# Fitting a helical minibinder to FlgG

How can a small protein cover a surface where nonpolar side chains lie among charged and polar ones? Burying hydrocarbon is generally favorable, but a polar group that loses its water needs a new partner. This is the problem posed by a largely helical site on the flagellar biosynthesis protein FlgG from Rhodospirillaceae.

The target sequence is: MAIDALSIGVSALRMNETRVAVAADNIANASNRTPLDPTAKPEGYTGYTPQRVSPVSLERGGVQATRQPVDPAYTAVADGRGGTDAMPNVDLAREFVEMTVASRAYEGAASVIRTADDMQETLLDIIG

The starting binder has 81 residues and two helices: KKKKKHKKHRHHSSSSRTKELIKDFKKRVKKILIRAIEQMEENFAKQERKNGDEESQEQPEEILEKFYEQLALFFAELDEA

The two are predicted to dock like this:
Amino acid sequence: MAIDALSIGVSALRMNETRVAVAADNIANASNRTPLDPTAKPEGYTGYTPQRVSPVSLERGGVQATRQPVDPAYTAVADGRGGTDAMPNVDLAREFVEMTVASRAYEGAASVIRTADDMQETLLDIIG
Amino acid sequence: KKKKKHKKHRHHSSSSRTKELIKDFKKRVKKILIRAIEQMEENFAKQERKNGDEESQEQPEEILEKFYEQLALFFAELDEA
């Protein structure tokens, strides 16, 4: 099946926008601790649940972002007063790397879109 | 002749629409990042007032500084694209 480079580039822009948004949300909420009862079960957690984005290649070409919750959603940390907090399970270094990777993939997608547009204009020039 | 296109006339072609598309995506991404910065600052302020413990207070400033440094680099990369 023929692959449309412009459509592929647009899908990559959208997918990497989602990667940036999800990474930014994880970073912004990384310190949102909530009190944790030592006997609490994971199903009772009501704090922030970090997300992960996985790209999925489409049969027609292009990519789609899929979101999955991070499991476990939190870690237990000391609150400094003999108690325990649930801290969202965010690896800041990983999230910053994700934003950098998404930015560079975004640059690549923009280049593909520009190249596809230039090729289309060149073909119209030759035909006309 | 209206169907004929010259490479010198890029200012009124589909290339201009492509530039606007990419520009709009860059604006959206920057807006997402600015909102994340604002949310992070608000969340850290809430944690400091709510907890007041040493662990929460000692880490937020260092994490926030590193976050700003990385975002500044990220904004620069977006502008280059």
């Amino acid at each position: 099946m023929a692959i449309d480079a412009l459509s592929i580039g647009v899908s990559a822009l959208r997918m990497n926008e989602t990667r940036v948004a999800v990474a930014a949300d994880n970073i912004a909420n990384a310190s949102n601790r909530t009190p944790l009862d030592p006997t609490a079960k994971p199903e009772g957690y009501t704090g922030y649940t970090p997300q992960r984005v996985s790209p999925v290649s489409l049969e027609r070409g292009g990519v789609q972002a899929t979101r999955q919750p991070v499991d476990p959603a939190y870690t237990a940390v000391a609150d400094g007063r003999g108690g325990t907090d649930a801290m969202p399970n965010v690896d800041l270094a990983r999230e910053f790397v994700e934003m950098t990777v998404a930015s560079r993939a975004y640059e690549g997608a923009a280049s593909v879109i520009r190249t596809a547009d230039d090729m289309q204009e060149t073909l119209l020039d030759i035909i006309g | 002749k209206k169907k004929k296109k010259h490479k010198k006339h890029r200012h009124h072609s589909s290339s201009s629409r492509t530039k606007e598309l990419i520009k709009d995506f860059k604006k959206r991404v920057k807006k997402i990042l600015i909102r994340a910065i604002e949310q992070m600052e608000e969340n850290f302020a809430k944690q400091e007032r709510k907890n007041g413990d040493e662990e929460s207070q000692e880490q937020p400033e260092e994490i926030l500084e590193k976050f700003y440094e990385q975002l500044a680099l990220f904004f620069a990369e977006l502008d280059e694209a």

All structures and binding outcomes here are computed, and none has been tested at the bench. Each step makes several mutations in the binder and is compared with the baseline, the best design so far.

## The first helix and its partners

Is binding enhanced by F25Y+R28Y+A36Q+F67A? No, it is predicted to be greatly diminished, and the starting design remains the baseline. There, binder F25 lies against target L13, R14, E17 and Y106, and binder R28 forms a salt bridge with target E17. Binder A36 meets target A24, while binder F67 covers target I27 and F96. The variant cannot be placed reliably, so its contacts are unknown. A lost charge, crowding at 36 and a cavity at 67 are all plausible causes.

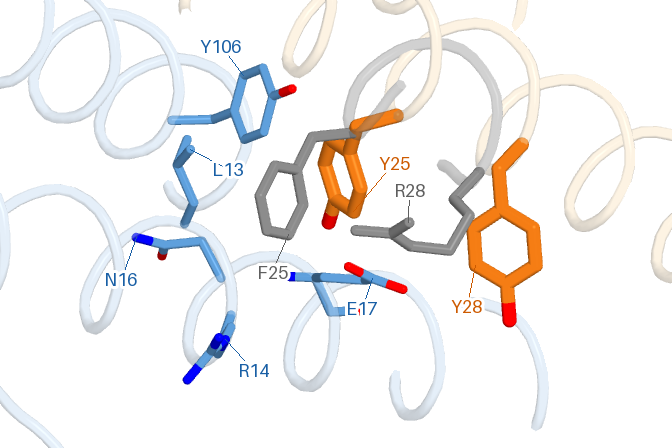
F25Y+R28Y is overlaid on the earlier pose, with old side chains gray, new ones orange and target L13, R14, E17 and Y106 blue. Here and below, any dashes link polar atoms that lie close in one sampled model; the text counts only contacts that most of the models share.

Does K5N+N43M make binding tighter, looser or the same? Looser, by prediction, so it is dropped. Binder K5 only grazes target E121 and D125, whereas binder N43 hydrogen bonds to target N29 and the backbone of A28. Methionine cannot reproduce an amide's hydrogen bonds, which may explain the decline, although the variant has no dependable pose to confirm it.

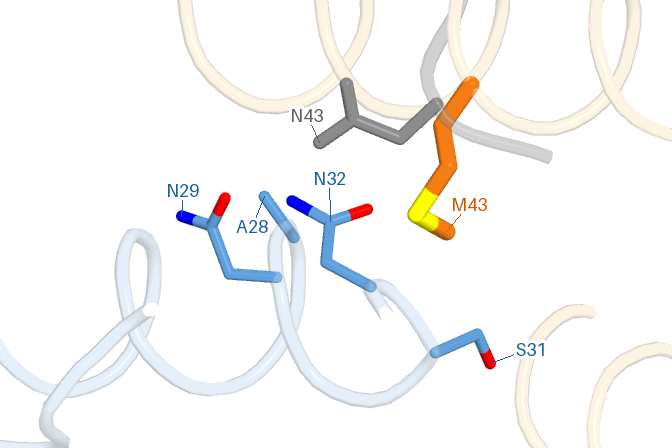
N43M is overlaid on the earlier pose beside target A28, N29, S31 and N32.

What is K26R+R28E likely to do to binding? It is predicted to diminish it, and the baseline stays. Binder K26 rests on target Y106, and arginine preserves its charge. R28E, however, puts a carboxylate where target E17 had a positive partner. Repulsion is a reasonable inference, but the variant's placement is again uncertain.

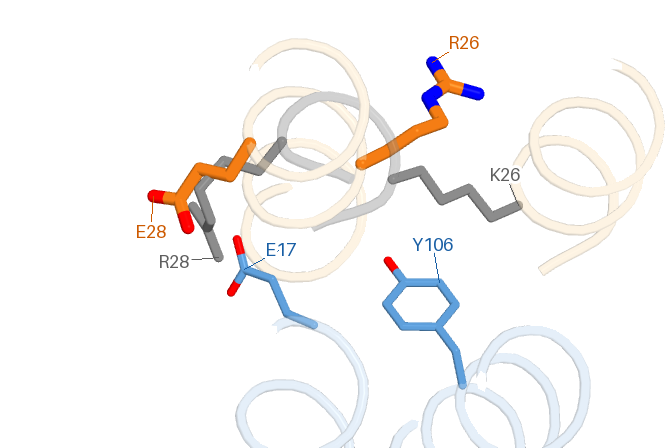
K26R+R28E is shown with target E17 and Y106.

Does L21T+F25M+S56Y+L78V enhance binding? No, modeled binding is diminished, and the set is discarded. Binder M25 still meets target L13 and R14 and makes a backbone hydrogen bond to Y106, but the ring's packing against E17 and Y106 is gone. The shorter V78 no longer reaches target Y106, and binder positions 21 and 56 lose their faint contacts. Thinner coverage of the target tyrosine may contribute.

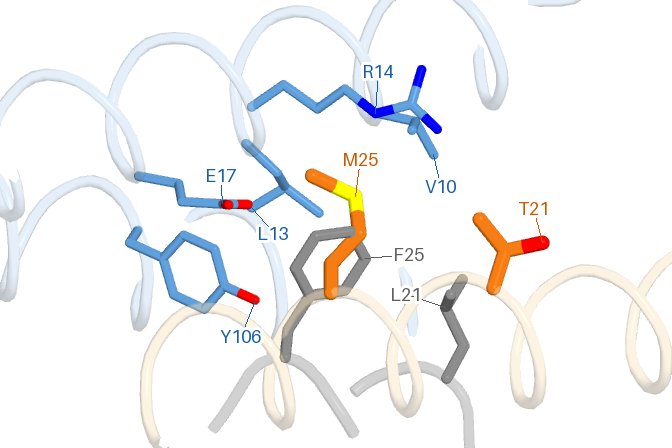
F25M+L21T is shown with target V10, L13, R14, E17 and Y106.

## The target's loops and nonpolar center

Is binding tighter, looser or unchanged with K7P+Q39E+K50R+E77I? Tighter, as modeled, and this becomes the baseline. Where binder K50 only brushed the target, R50 forms a salt bridge with target D85 and rests on P35 and P42. Binder I77 trades polar bonds to target S103 and R104 for packing on S103 and E107, removing an acid from beside the acidic E107. Binder E39 hydrogen bonds to target N29, and P7 has no lasting contact. Together these changes seem to outweigh the new like charges near target D25 and R33.

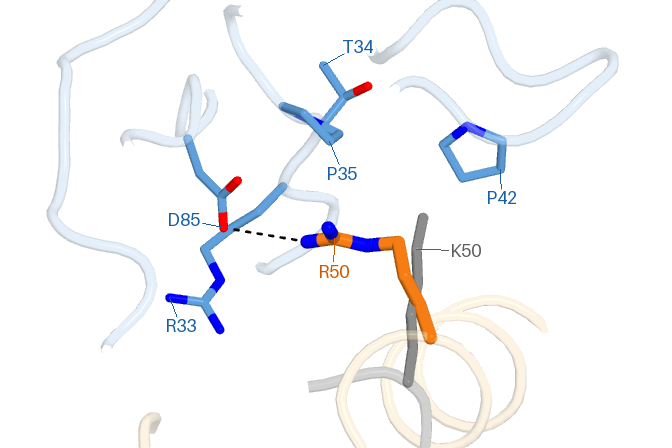
K50R is shown with target R33, P35, P42 and D85.

How is L21I+E39F+L73I+A81V likely to affect binding? It is expected to weaken it, so none of these is kept. Binder F39 lies on target A28 and N29, but neither it nor binder N43 now hydrogen bonds to N29. Isoleucine branches closer to the backbone than leucine, and here binder I21 loosens against target V10 while I73 loses target T100. Added packing from V81 on target Y106, E107 and A110 apparently fails to compensate.

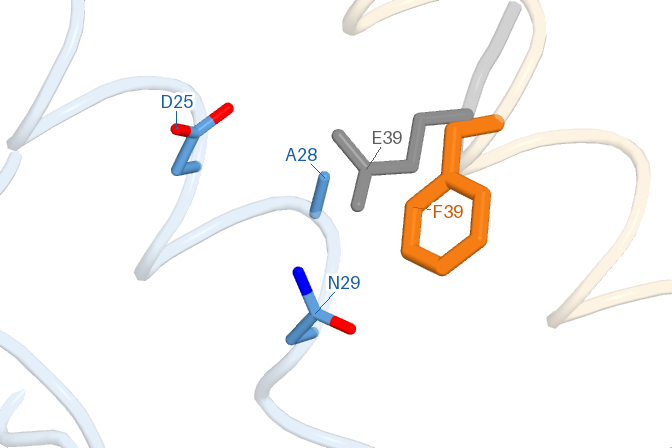
E39F is shown with target D25, A28 and N29.

Is binding enhanced by T18V+M40L+N51F+F67L? Yes, it is predicted to be enhanced, and all four mutations carry forward. Binder F51 lays its ring against target R33 and D85, where asparagine made little contact. Binder L67 keeps target I27 and M99 and exchanges A24 for F96, while binder L33 also reaches target M99. V18 and L40 keep their predecessors' partners. Better nonpolar fit is a plausible explanation, though no single mutation can take the credit.

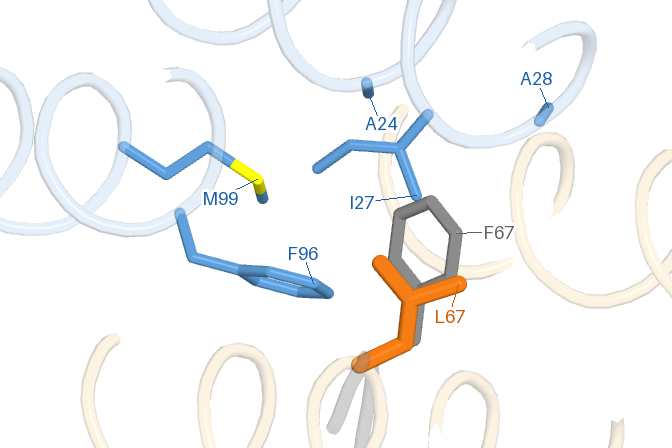
F67L is shown with target A24, I27, F96 and M99.

Does H9Y+H12R+R50V+Q70I tighten binding, loosen it or leave it alone? It is predicted to loosen it, and the baseline holds. Binder I70 still touches target F96 and M99 but cannot make glutamine's hydrogen bond to T100, and binder L73 loses that threonine too. Binder positions 9 and 12 give up only glancing contacts with target E121, and V50 retains target P42. The losses at T100 are therefore the clearest suspect.

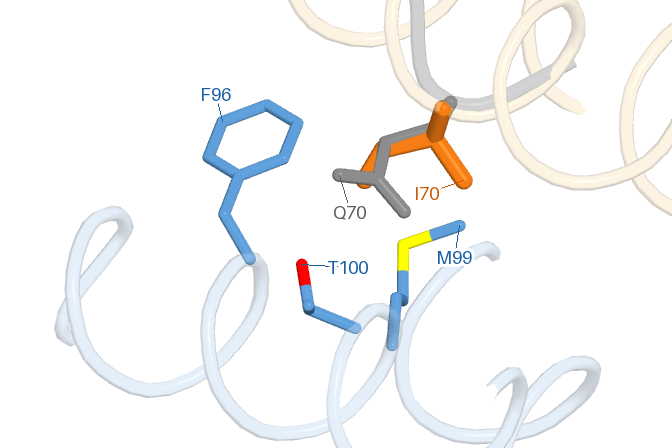
Q70I is shown with target F96, M99 and T100.

What should H9M+R28I+L67V+E80K do to binding? Diminish it, as modeled, so the set is left behind. Binder I28 touches target E17 without pairing with its charge. The smaller V67 reaches target F96 but no longer I27 or M99. Either loss could matter, while binder M9 and K80 make no persistent contact.

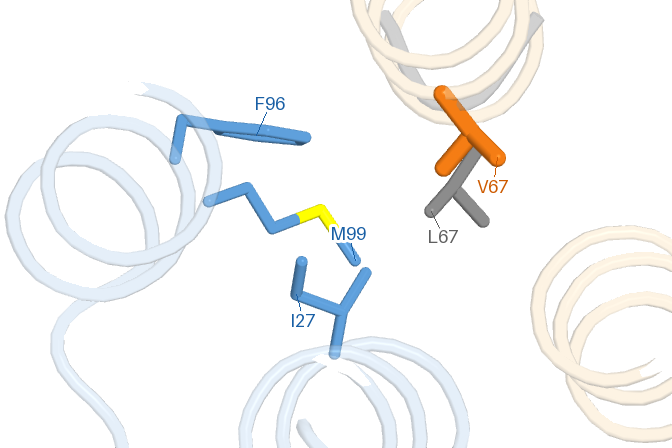
L67V is shown with target I27, F96 and M99.

## Acidic patches and their aromatic neighbors

Does F25H+E39K+L40D+A81V improve binding? No, computed binding is diminished, and the baseline stands. Binder H25 keeps most of phenylalanine's partners and hydrogen bonds to target E17, while K39 removes a like charge near target D25. However, D40 puts a carboxylate against the methyl group of target A28, where shedding water is probably costly. Binder V81 also loses the backbone hydrogen bond to target R114.

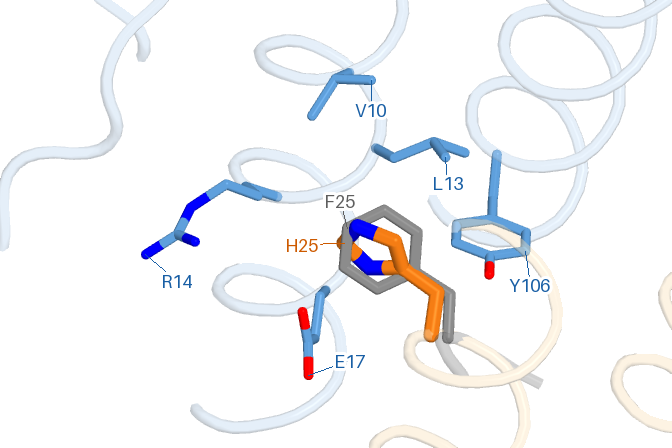
F25H is shown with target L13, R14, E17 and Y106.

Is S15R+K66M tighter, looser or the same? About the same in the prediction, so it is not adopted. Binder R15 replaces a hydrogen bond to target D117 with salt bridges to D118 and E121. Binder M66 leans on target F96, as lysine did. Salt bridges must compete with water, which may be why the new ones bring no clear gain.

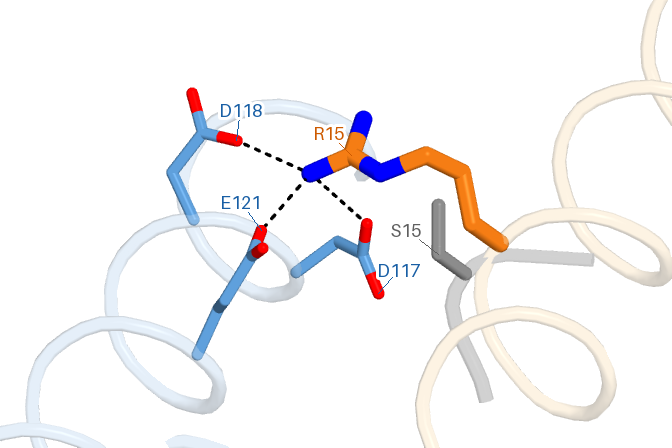
S15R is shown with target D117, D118 and E121.

What is the likely effect of R28H+K66M+L67M+Q70I? Binding is predicted to weaken, leaving the baseline in place. Binder H28 offers target E17 a hydrogen bond instead of a salt bridge, and I70 again lacks the bond to target T100. Both methionines preserve the existing packing partners. This points toward the polar losses, although the flexibility of M67 could also carry a cost.

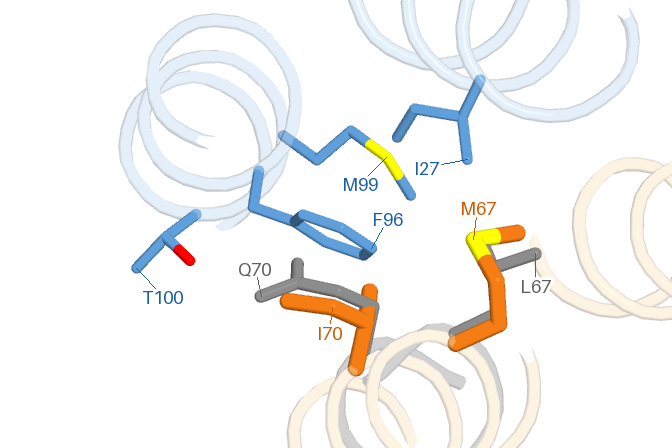
L67M+Q70I is shown with target I27, F96, M99 and T100.

Is binding enhanced by F25S+F51T? No, it is predicted to be essentially unaltered, and both phenylalanines stay. Binder S25 still touches target L13 and Y106 and hydrogen bonds to E17 and Y106, while T51 loses contact with target R33 and D85. The new bonds may offset the lost packing, or the rings may contribute less than their contacts suggest.

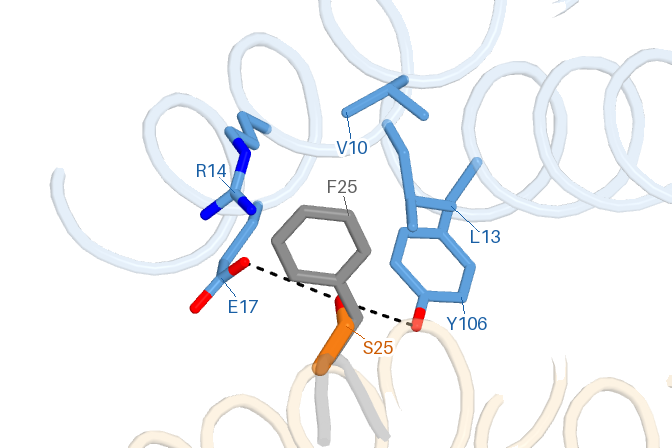
F25S is shown with target L13, R14, E17 and Y106.

Does R28Y+A81D give tighter, looser or similar binding? Looser, as computed, and the pair is dropped. Binder Y28 rests against target E17 without a salt bridge, and D81 loses the backbone hydrogen bond to target R114. Both losses recur in other unfavorable steps, but their separate costs remain unknown.

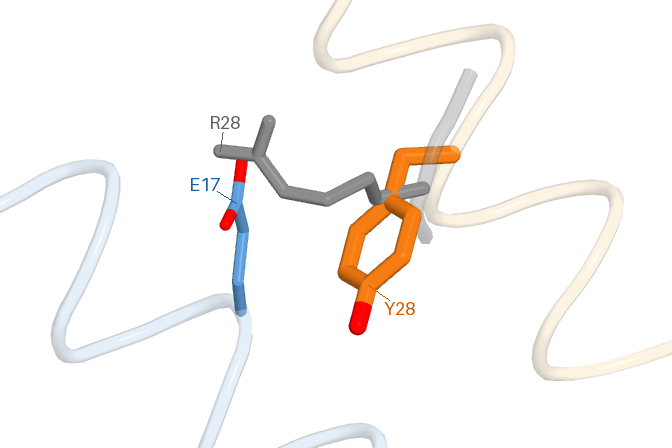
R28Y is shown with target E17.

## The second helix and the interface edges

What is P60M+F74I likely to do to binding? It is predicted to enhance it, and the pair joins the baseline. Binder I74 meets target S103, whereas F74 met Y106, and position 60 has no lasting contact before or after. The whole binder shifts: its R17 gains a salt bridge with target D117, its V18 moves from target I113 and D117 to A110 and R114, and its F25 leaves target L13. A smaller side chain at 74 may allow better seating, but an indirect effect of replacing proline is also possible.

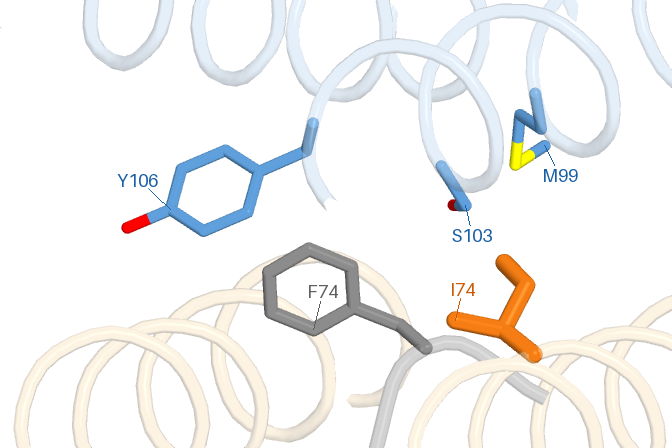
F74I is shown with target M99, S103 and Y106.

Does Q47A+F51Q+K66E+A81S enhance binding? No, it is expected to diminish it, and the baseline is retained. Binder A47 loses glutamine's hydrogen bond to the backbone of target S31 and its packing on R33. Binder Q51 only skims target R33 and leaves D79. E66 still meets target F96, and S81 moves its backbone bond from target E107 to R114. Since an earlier variant tolerates losing F51, the change at 47 or the combined retreat from R33 seems a likelier cause than that ring alone.

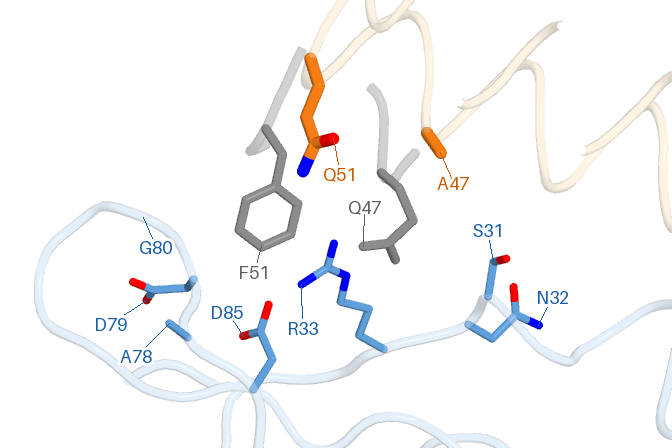
Q47A+F51Q is shown with target S31, N32, R33 and D79.

## The whole interface

The best design carries K7P+T18V+Q39E+M40L+K50R+N51F+P60M+F67L+F74I+E77I and is predicted to bind far better than the start.

Its sequence is: KKKKKHPKHRHHSSSSRVKELIKDFKKRVKKILIRAIEELEENFAKQERRFGDEESQEQMEEILEKLYEQLALIFAILDEA

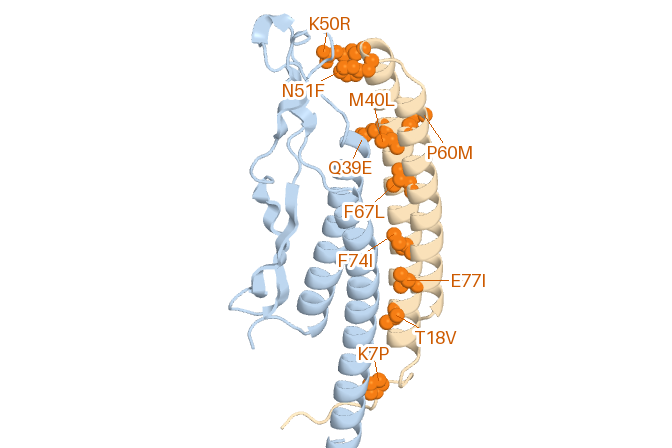
The final complex shows the target in pale blue and the binder in pale orange, with side chains that differ from the start as orange spheres.

Because mutations always come in groups, the preferences at single positions are inferences. The predictions favor a nonpolar center, with binder I32, A36 and L40 along target V20, A21, A24 and A28, and leucine at 67 against target I27 and F96. They also favor isoleucine at 74 and 77, near target S103 and R104.

Around that center, they favor binder amides at 43, 47 and 70, which bond to target N29, the S31 backbone and T100, respectively. Arginine at 50 suits target D79 and D85, and alanine is the preferred last residue. Binder R28 is worth keeping, since every set that replaces it fares worse, although its bridge to target E17 is not among the final contacts. The rings at 25 and 51 appear more negotiable.

The predictions argue against an acid at 28 or 40, a side chain smaller than leucine at 67, and nonpolar replacements for the bonded amides. Extra salt bridges from position 15 show no clear predicted benefit.